# Fitting a nanobody to an AbiEi antitoxin

The target is an AbiEi antitoxin, a transcriptional regulator from a type IV toxin-antitoxin system in FCB group bacteria.

Target sequence, possibly a single domain of the protein: MLDEAREGNMVCIRRGVYAKADQLADAMIDLNLVVPSGILCYFSAWNVHELTTSLPQSYHVAVKRGRKIVLPTYPLIELHHITDDLFEIGLEERLVSNYKIRIYDVERCVCDAVKYRNKIGQDVCAEIVKNYLSRPTRDISKLMDYANKLRVLSIIKKYLEIQL

Starting nanobody sequence: QVQLVESGGGLVQAGGSLRLSCAASGSISSIDIAGWYRQAPGKQRDFLAVIDDGGITIYADSVKGRFTISRDNAKNTAYLQMNSLKVEDTAVYYCAAKFPSNRRTSYWGQGTQVTVSS

Predicted structure:
Amino acid sequence: MLDEAREGNMVCIRRGVYAKADQLADAMIDLNLVVPSGILCYFSAWNVHELTTSLPQSYHVAVKRGRKIVLPTYPLIELHHITDDLFEIGLEERLVSNYKIRIYDVERCVCDAVKYRNKIGQDVCAEIVKNYLSRPTRDISKLMDYANKLRVLSIIKKYLEIQL
Amino acid sequence: QVQLVESGGGLVQAGGSLRLSCAASGSISSIDIAGWYRQAPGKQRDFLAVIDDGGITIYADSVKGRFTISRDNAKNTAYLQMNSLKVEDTAVYYCAAKFPSNRRTSYWGQGTQVTVSS
Repeated sequence: MLDEAREGNMVCIRRGVYAKADQLADAMIDLNLVVPSGILCYFSAWNVHELTTSLPQSYHVAVKRGRKIVLPTYPLIELHHITDDLFEIGLEERLVSNYKIRIYDVERCVCDAVKYRNKIGQDVCAEIVKNYLSRPTRDISKLMDYANKLRVLSIIKKYLEIQL
Repeated sequence: QVQLVESGGGLVQAGGSLRLSCAASGSISSIDIAGWYRQAPGKQRDFLAVIDDGGITIYADSVKGRFTISRDNAKNTAYLQMNSLKVEDTAVYYCAAKFPSNRRTSYWGQGTQVTVSS
């Protein structure tokens, strides 16, 4: 382990946690080891749900507001601090690359895209909404319930209005 | 090939009612999502209402409470019930729909004229 780390074959994620460099190029890591209780979100969750074709350059992880955590230098993680009352909306567990991860479901992911559309880009947001509505498993009632709780209902309705 | 045909337009006095129909033909499956729009001369096309395959509806604020969208999957038809019509409702009314065979493609009807007289 230490000899392989010195030769660049192993990367220390954090104290007592090691991985090979080529394993960290995979689409997913064991999020519970790196960011305990974190929830995969934004570009990372959009990619997992196939709402975008863009590969994220870092792992986007939601944590409760005020959470203090020491991140490793690798892999790159972008923390997003979410208020406690919104933090668990749409939380699910999913098996990704043989890891059980906490991730926001597709409906929460759409609400997040709409909420931050000015930051991520109107074209990215429109792509996510279009891909979502094309899914046979879409649940508009659930989407609108989340949108109301996340205070984006009026904007979500505008995206639904223009889909025809 | 899929075609949408609107019917039920015409001349009506203010305060009156009309029911528009949008019948889909040429599709094996029921309508996935359907919507109604209108366009008055010299104006942008306005959204009115949309209904999904589970019966969830969304209305423009300007028609909420006066207009009702519905669907009959057995007839592959969407409807717009318009009550308490105003002169400002005068426009060409269009239906649009998507189908499960390609949920990214929208089909549009040719439009039906609704004229509300005072």

The site lies toward the target's C-terminus. Helices supply K130, N131, S134, I140, S141, M144, K157, L160 and E161, while loops supply P136, R138 and the tail of the chain, Q163 and L164. The nanobody meets this surface with its framework and its three binding loops, CDR1, CDR2 and CDR3. Numbering is sequential along each chain, without an antibody scheme, and every residue from 130 upward belongs to the target.

All structures and outcomes here are computed rather than measured, so real binding may differ. Each mutant is compared with its parent, the best design up to that point.

## CDR2 and the arginines of CDR3

Problem: What happens when G54→D puts an acidic side chain into the binder's CDR2?

Solution: The calculation strongly disfavors it. G54 has no steady contact with the target, yet with aspartate there the nanobody cannot be placed with confidence. Contacts do not explain this, though glycine may allow a loop shape that aspartate resists.

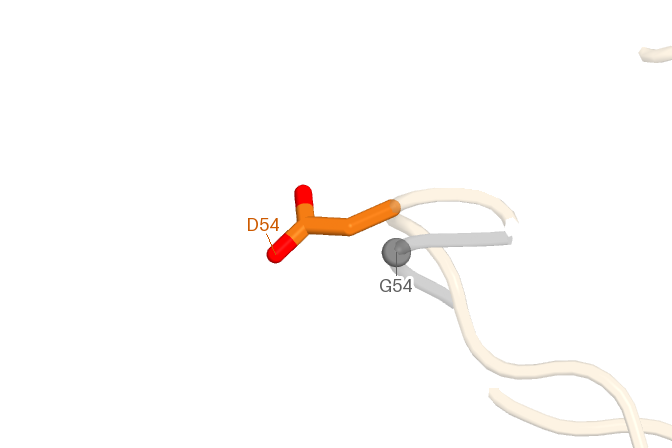
Binder mutation G54→D, with no target residue near enough to draw; close-ups show the old side chain in gray, the new one in orange and target residues in blue. The close-ups each come from a single predicted structure, whose polar contacts are dashed; some don't hold up in repeat predictions, and the text doesn't count them.

Problem: How does the binder respond to an aromatic ring in CDR2, through I58→F?

Solution: This mutant is a much poorer predicted binder. I58 rests against the target's hydrophobic M144 and L160, whereas the phenylalanine version yields no reliable arrangement of the complex. Both side chains are nonpolar, so the likely difficulty is the size or rigid shape of the ring.

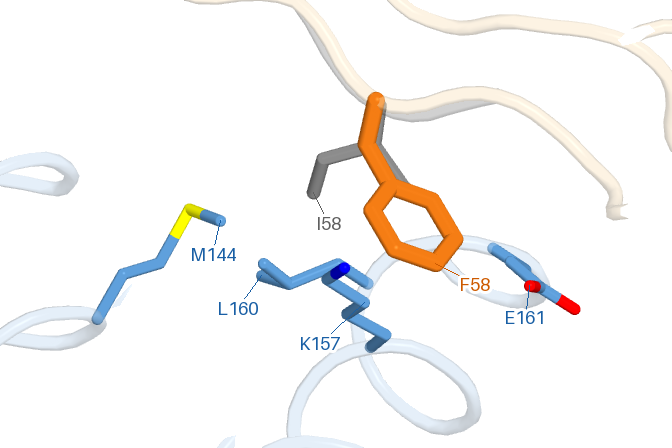
Binder mutation I58→F, overlaid on the parent's pose, with target residues M144, K157, L160 and E161.

Problem: R103→K exchanges one positive residue for another in the binder's CDR3. What follows?

Solution: The exchange is heavily disfavored by the calculation. R103 lies against target S134 and P136, despite the like charge of R138 nearby. With lysine, the binding position becomes uncertain. Arginine's broad, flat guanidinium group may offer a packing surface that lysine lacks.

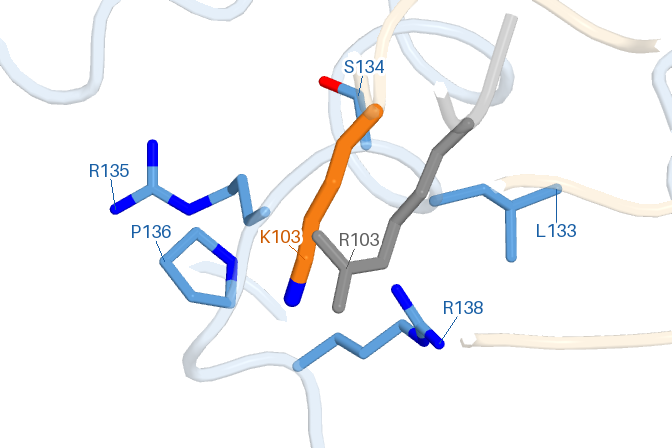
Binder mutation R103→K beside target residues L133, S134, R135, P136 and R138.

Problem: What is the effect of R104→A, at the next position in CDR3?

Solution: Predicted binding falls sharply. R104 touches target K130 and S134 and forms a hydrogen bond with N131, while the alanine mutant has no dependable pose. Alanine removes a positive charge close to K130, but the lost reach and hydrogen bonding probably outweigh any relief from repulsion.

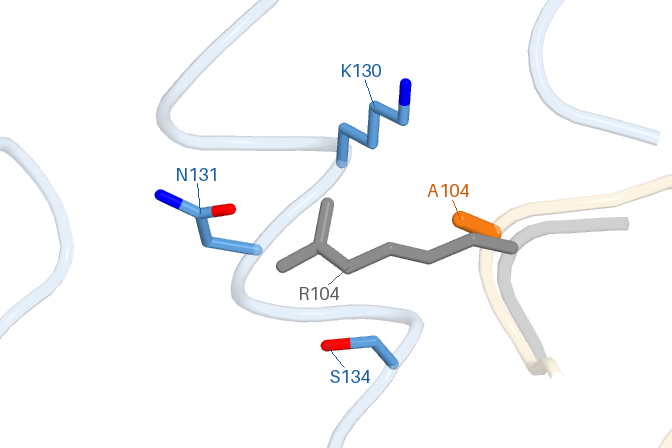
Binder mutation R104→A with target residues K130, N131 and S134.

## In and around the loop contacts

Problem: How does I56→T, which makes a CDR2 side chain smaller and more polar, compare with the parent?

Solution: The calculation rates them about equally, and the starting design remains the parent. Threonine sits against target I140 and S141 just as isoleucine does, perhaps because both branch close to the backbone. Elsewhere, binder V50 gains contact with target L164, while W108 loses it and K98 gives up its hydrogen bond to the Q163 backbone.

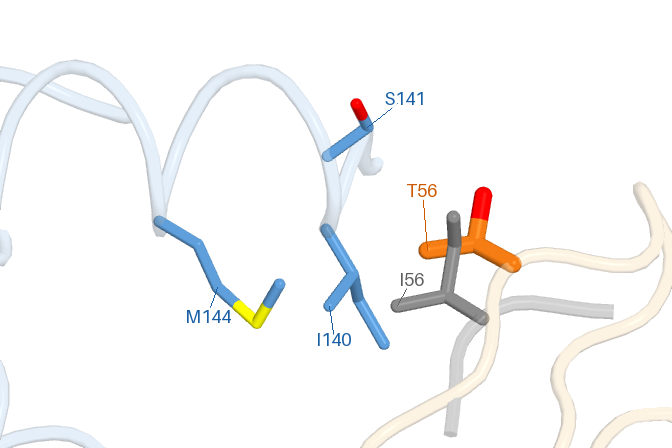
Binder mutation I56→T near target residues I140, S141 and M144.

Problem: What does P100→K do, replacing a proline in CDR3 with lysine?

Solution: It gives a better predicted binder, which becomes the new parent. Neither residue contacts the target steadily. However, binder I33 now meets target Q163, and binder K64 is no longer close to the like charge of target K157. The benefit appears indirect, possibly because removing proline's backbone constraint lets the nanobody settle differently.

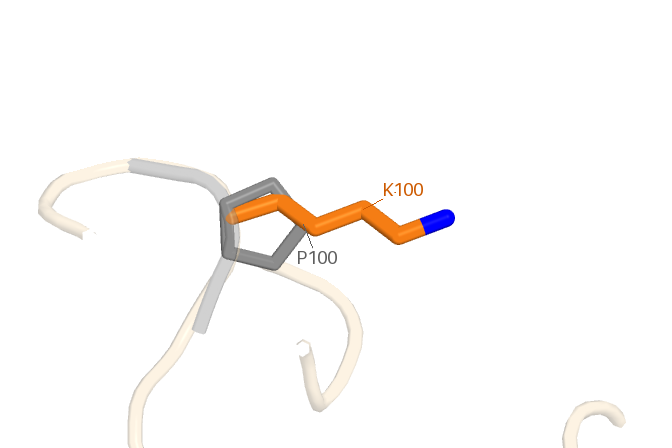
Binder mutation P100→K, with no target residue close enough to be shown.

Problem: With K100 in place, how does G54→D fare in CDR2?

Solution: It is strongly disfavored by the calculation on this parent too. Position 54 makes no lasting target contact before or after, although binder S106 loses its packing against target L164. The repeated result suggests that the loop needs something glycine offers, or tolerates the added charge badly.

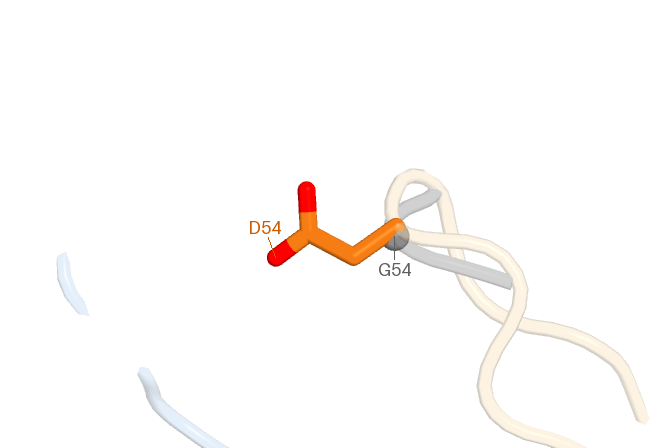
Binder mutation G54→D, with no target residue within drawing range.

Problem: A97→D introduces a charge near the base of CDR3. How does the mutant compare?

Solution: It is a poorer predicted binder. A97 only grazes target L164, and aspartate keeps no steady target contact. Binder I33 trades Q163 for R138 and L164, while S106 comes away from L164. A carboxylate may be awkward to house so near a leucine side chain.

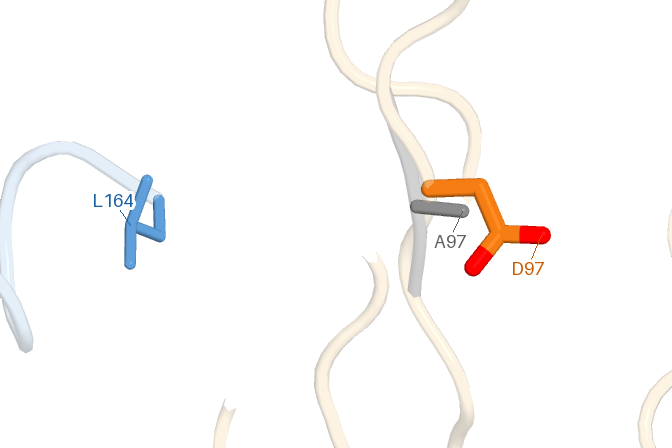
Binder mutation A97→D next to target residue L164.

Problem: What comes of A34→L, a larger hydrophobic residue in CDR1?

Solution: The calculation disfavors it by a wide margin. Leucine, like alanine, makes only glancing contact with target L164. Meanwhile, binder A96 and S106 lose their packing on L164, and I33 leaves Q163. The extra bulk seems to disturb its neighbors without adding a useful contact.

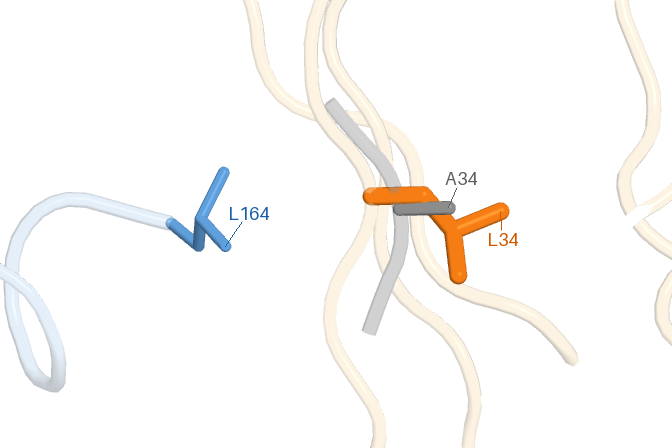
Binder mutation A34→L alongside target residue L164.

Problem: How does a short, uncharged side chain perform in CDR3, with R103→V?

Solution: A far poorer predicted binder results. Valine removes the like-charge pairing with target R138, but the complex can no longer be modelled confidently. Since lysine also fares badly, arginine's particular fit against target S134 and P136 probably matters more than charge alone.

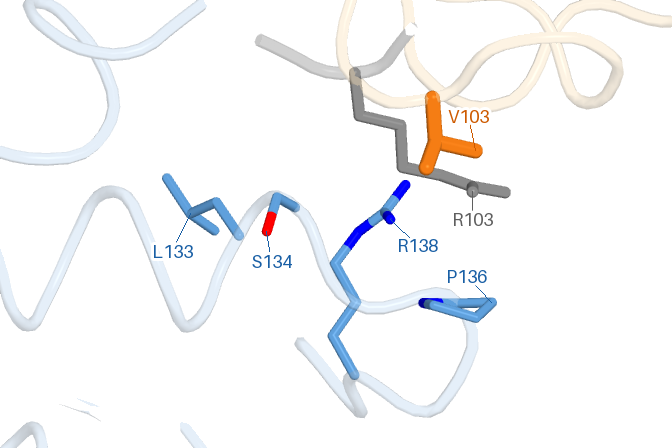
Binder mutation R103→V with target residues L133, S134, P136 and R138.

## The target's C-terminal helix and tail

Problem: What happens with S106→E, toward the end of the binder's CDR3?

Solution: This mutation is strongly disfavored by the calculation. Serine packs against target L164, whereas glutamate hardly reaches it. The nanobody shifts, separating binder I33 from Q163 and A96 from L164. Glutamate's length or charge may be responsible, especially as L164 ends the chain shown and would carry a negative carboxylate if that end is free.

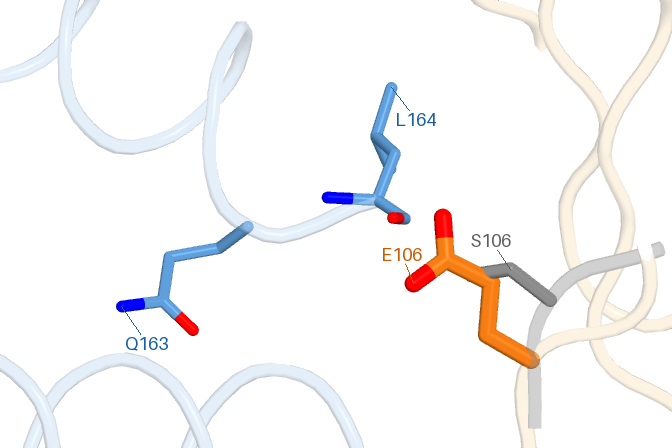
Binder mutation S106→E beside target residues Q163 and L164.

Problem: I58→L moves a side-chain branch in CDR2. What is the result?

Solution: The calculation favors it, and this mutant becomes the parent, carrying both L58 and K100. In the preceding parent, I58 contacts target L160. Leucine keeps that contact and also lies against K157, whose long side chain offers a nonpolar stretch. Taken with the phenylalanine result, this suggests a patch that is sensitive to shape and suits a medium-sized aliphatic residue.

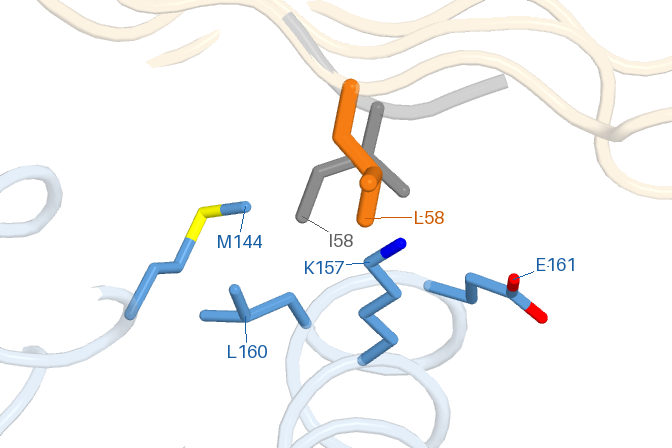
Binder mutation I58→L among target residues M144, K157, L160 and E161.

Problem: How does S106→D, placing a short acidic residue in CDR3, affect this parent?

Solution: It makes a much poorer predicted binder. Where serine rests on target L164, aspartate leaves the nanobody without a trustworthy placement. Both acids do badly here, which is consistent with unwelcome charge, too little room, or both.

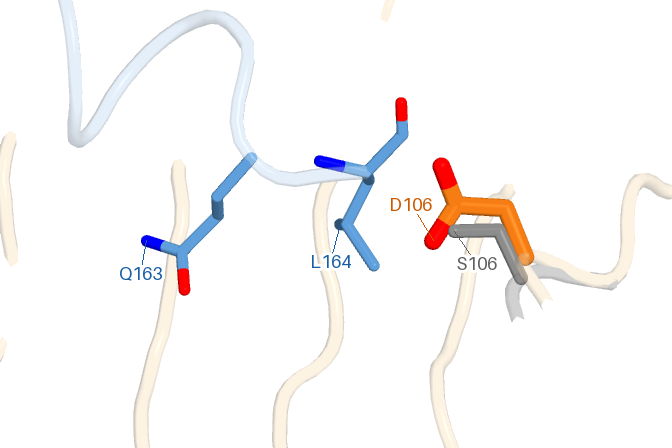
Binder mutation S106→D, superimposed on the parent's pose, with target residues Q163 and L164.

Problem: What does a neutral amide do at the same position, with S106→N?

Solution: The calculation heavily disfavors it. Asparagine retains serine's packing on target L164 and adds a hydrogen bond to its backbone. Around it, binder I33 and V50 gain contact with L164, but A96 and W108 lose theirs, and I33 leaves Q163. The new hydrogen bond apparently cannot pay for this rearrangement. Charge alone cannot explain all three substitutions, so serine's small size is the likelier common factor.

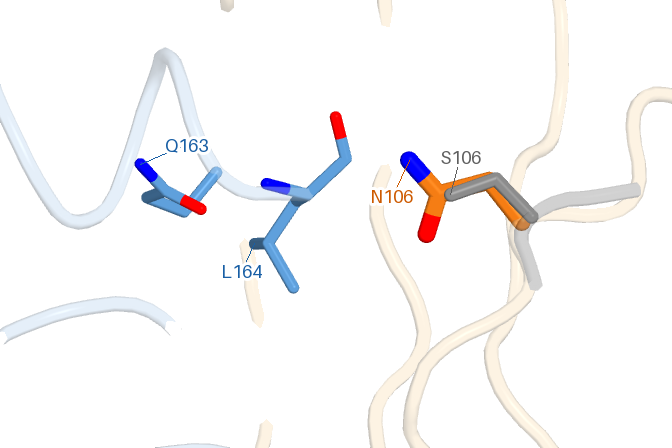
Binder mutation S106→N near target residues Q163 and L164.

Problem: K98→L replaces a charged CDR3 residue with a hydrophobic one. How does it fare?

Solution: Predicted binding is far poorer, and the parent is kept. K98 both packs against target L164 and donates a hydrogen bond to the Q163 backbone. The leucine mutant has no convincing docked position, plausibly because its side chain can offer packing but no hydrogen bond.

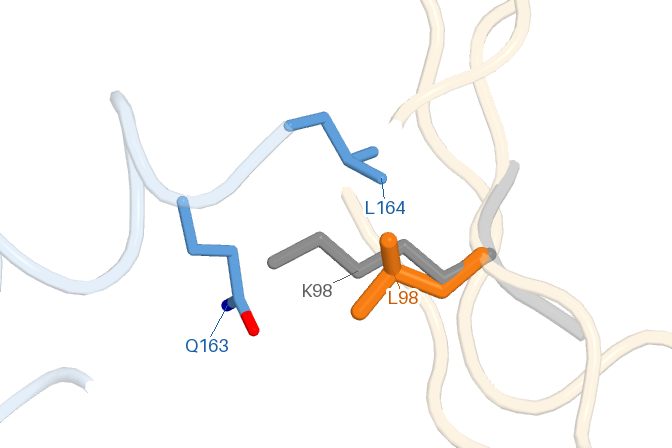
Binder mutation K98→L, laid over the parent's pose, with target residues Q163 and L164.

## The interface as a whole

The best design combines I58→L and P100→K. It is a far better predicted binder than the starting nanobody, although confidence in its modelled interface is moderate.

Its sequence: QVQLVESGGGLVQAGGSLRLSCAASGSISSIDIAGWYRQAPGKQRDFLAVIDDGGITLYADSVKGRFTISRDNAKNTAYLQMNSLKVEDTAVYYCAAKFKSNRRTSYWGQGTQVTVSS

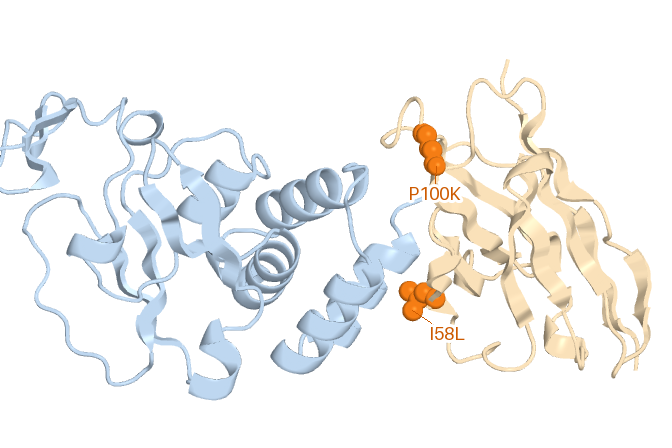
The whole final complex, with the target in pale blue, the binder in pale orange and the side chains changed by I58→L and P100→K as orange spheres.

The predictions favor a binder that fits closely around the target's tail. Binder Y37, A96, K98, S106 and W108 surround L164, I33 meets Q163, and Y37 and K98 form hydrogen bonds to the backbones of E161 and Q163, respectively. Position 98 appears to need a long hydrogen-bond donor, and position 106 a small residue such as serine.

Near target S134, the calculation prefers arginine at binder positions 103 and 104, with R103 also reaching P136 and R104 bonding to N131 and S134. Leucine is the best residue tried at 58, against target K157 and L160, while 56 accepts isoleucine or threonine against I140. Binder D32 and D53 form salt bridges with target R138, and F47 rests on E161, though no mutant tests these.

Away from direct contact, the predictions favor lysine over proline at binder position 100 and glycine over aspartate at 54. They argue against phenylalanine at 58, against shortening either arginine, and against adding bulk or negative charge to the small binder residues near target L164: A34, A97 and S106.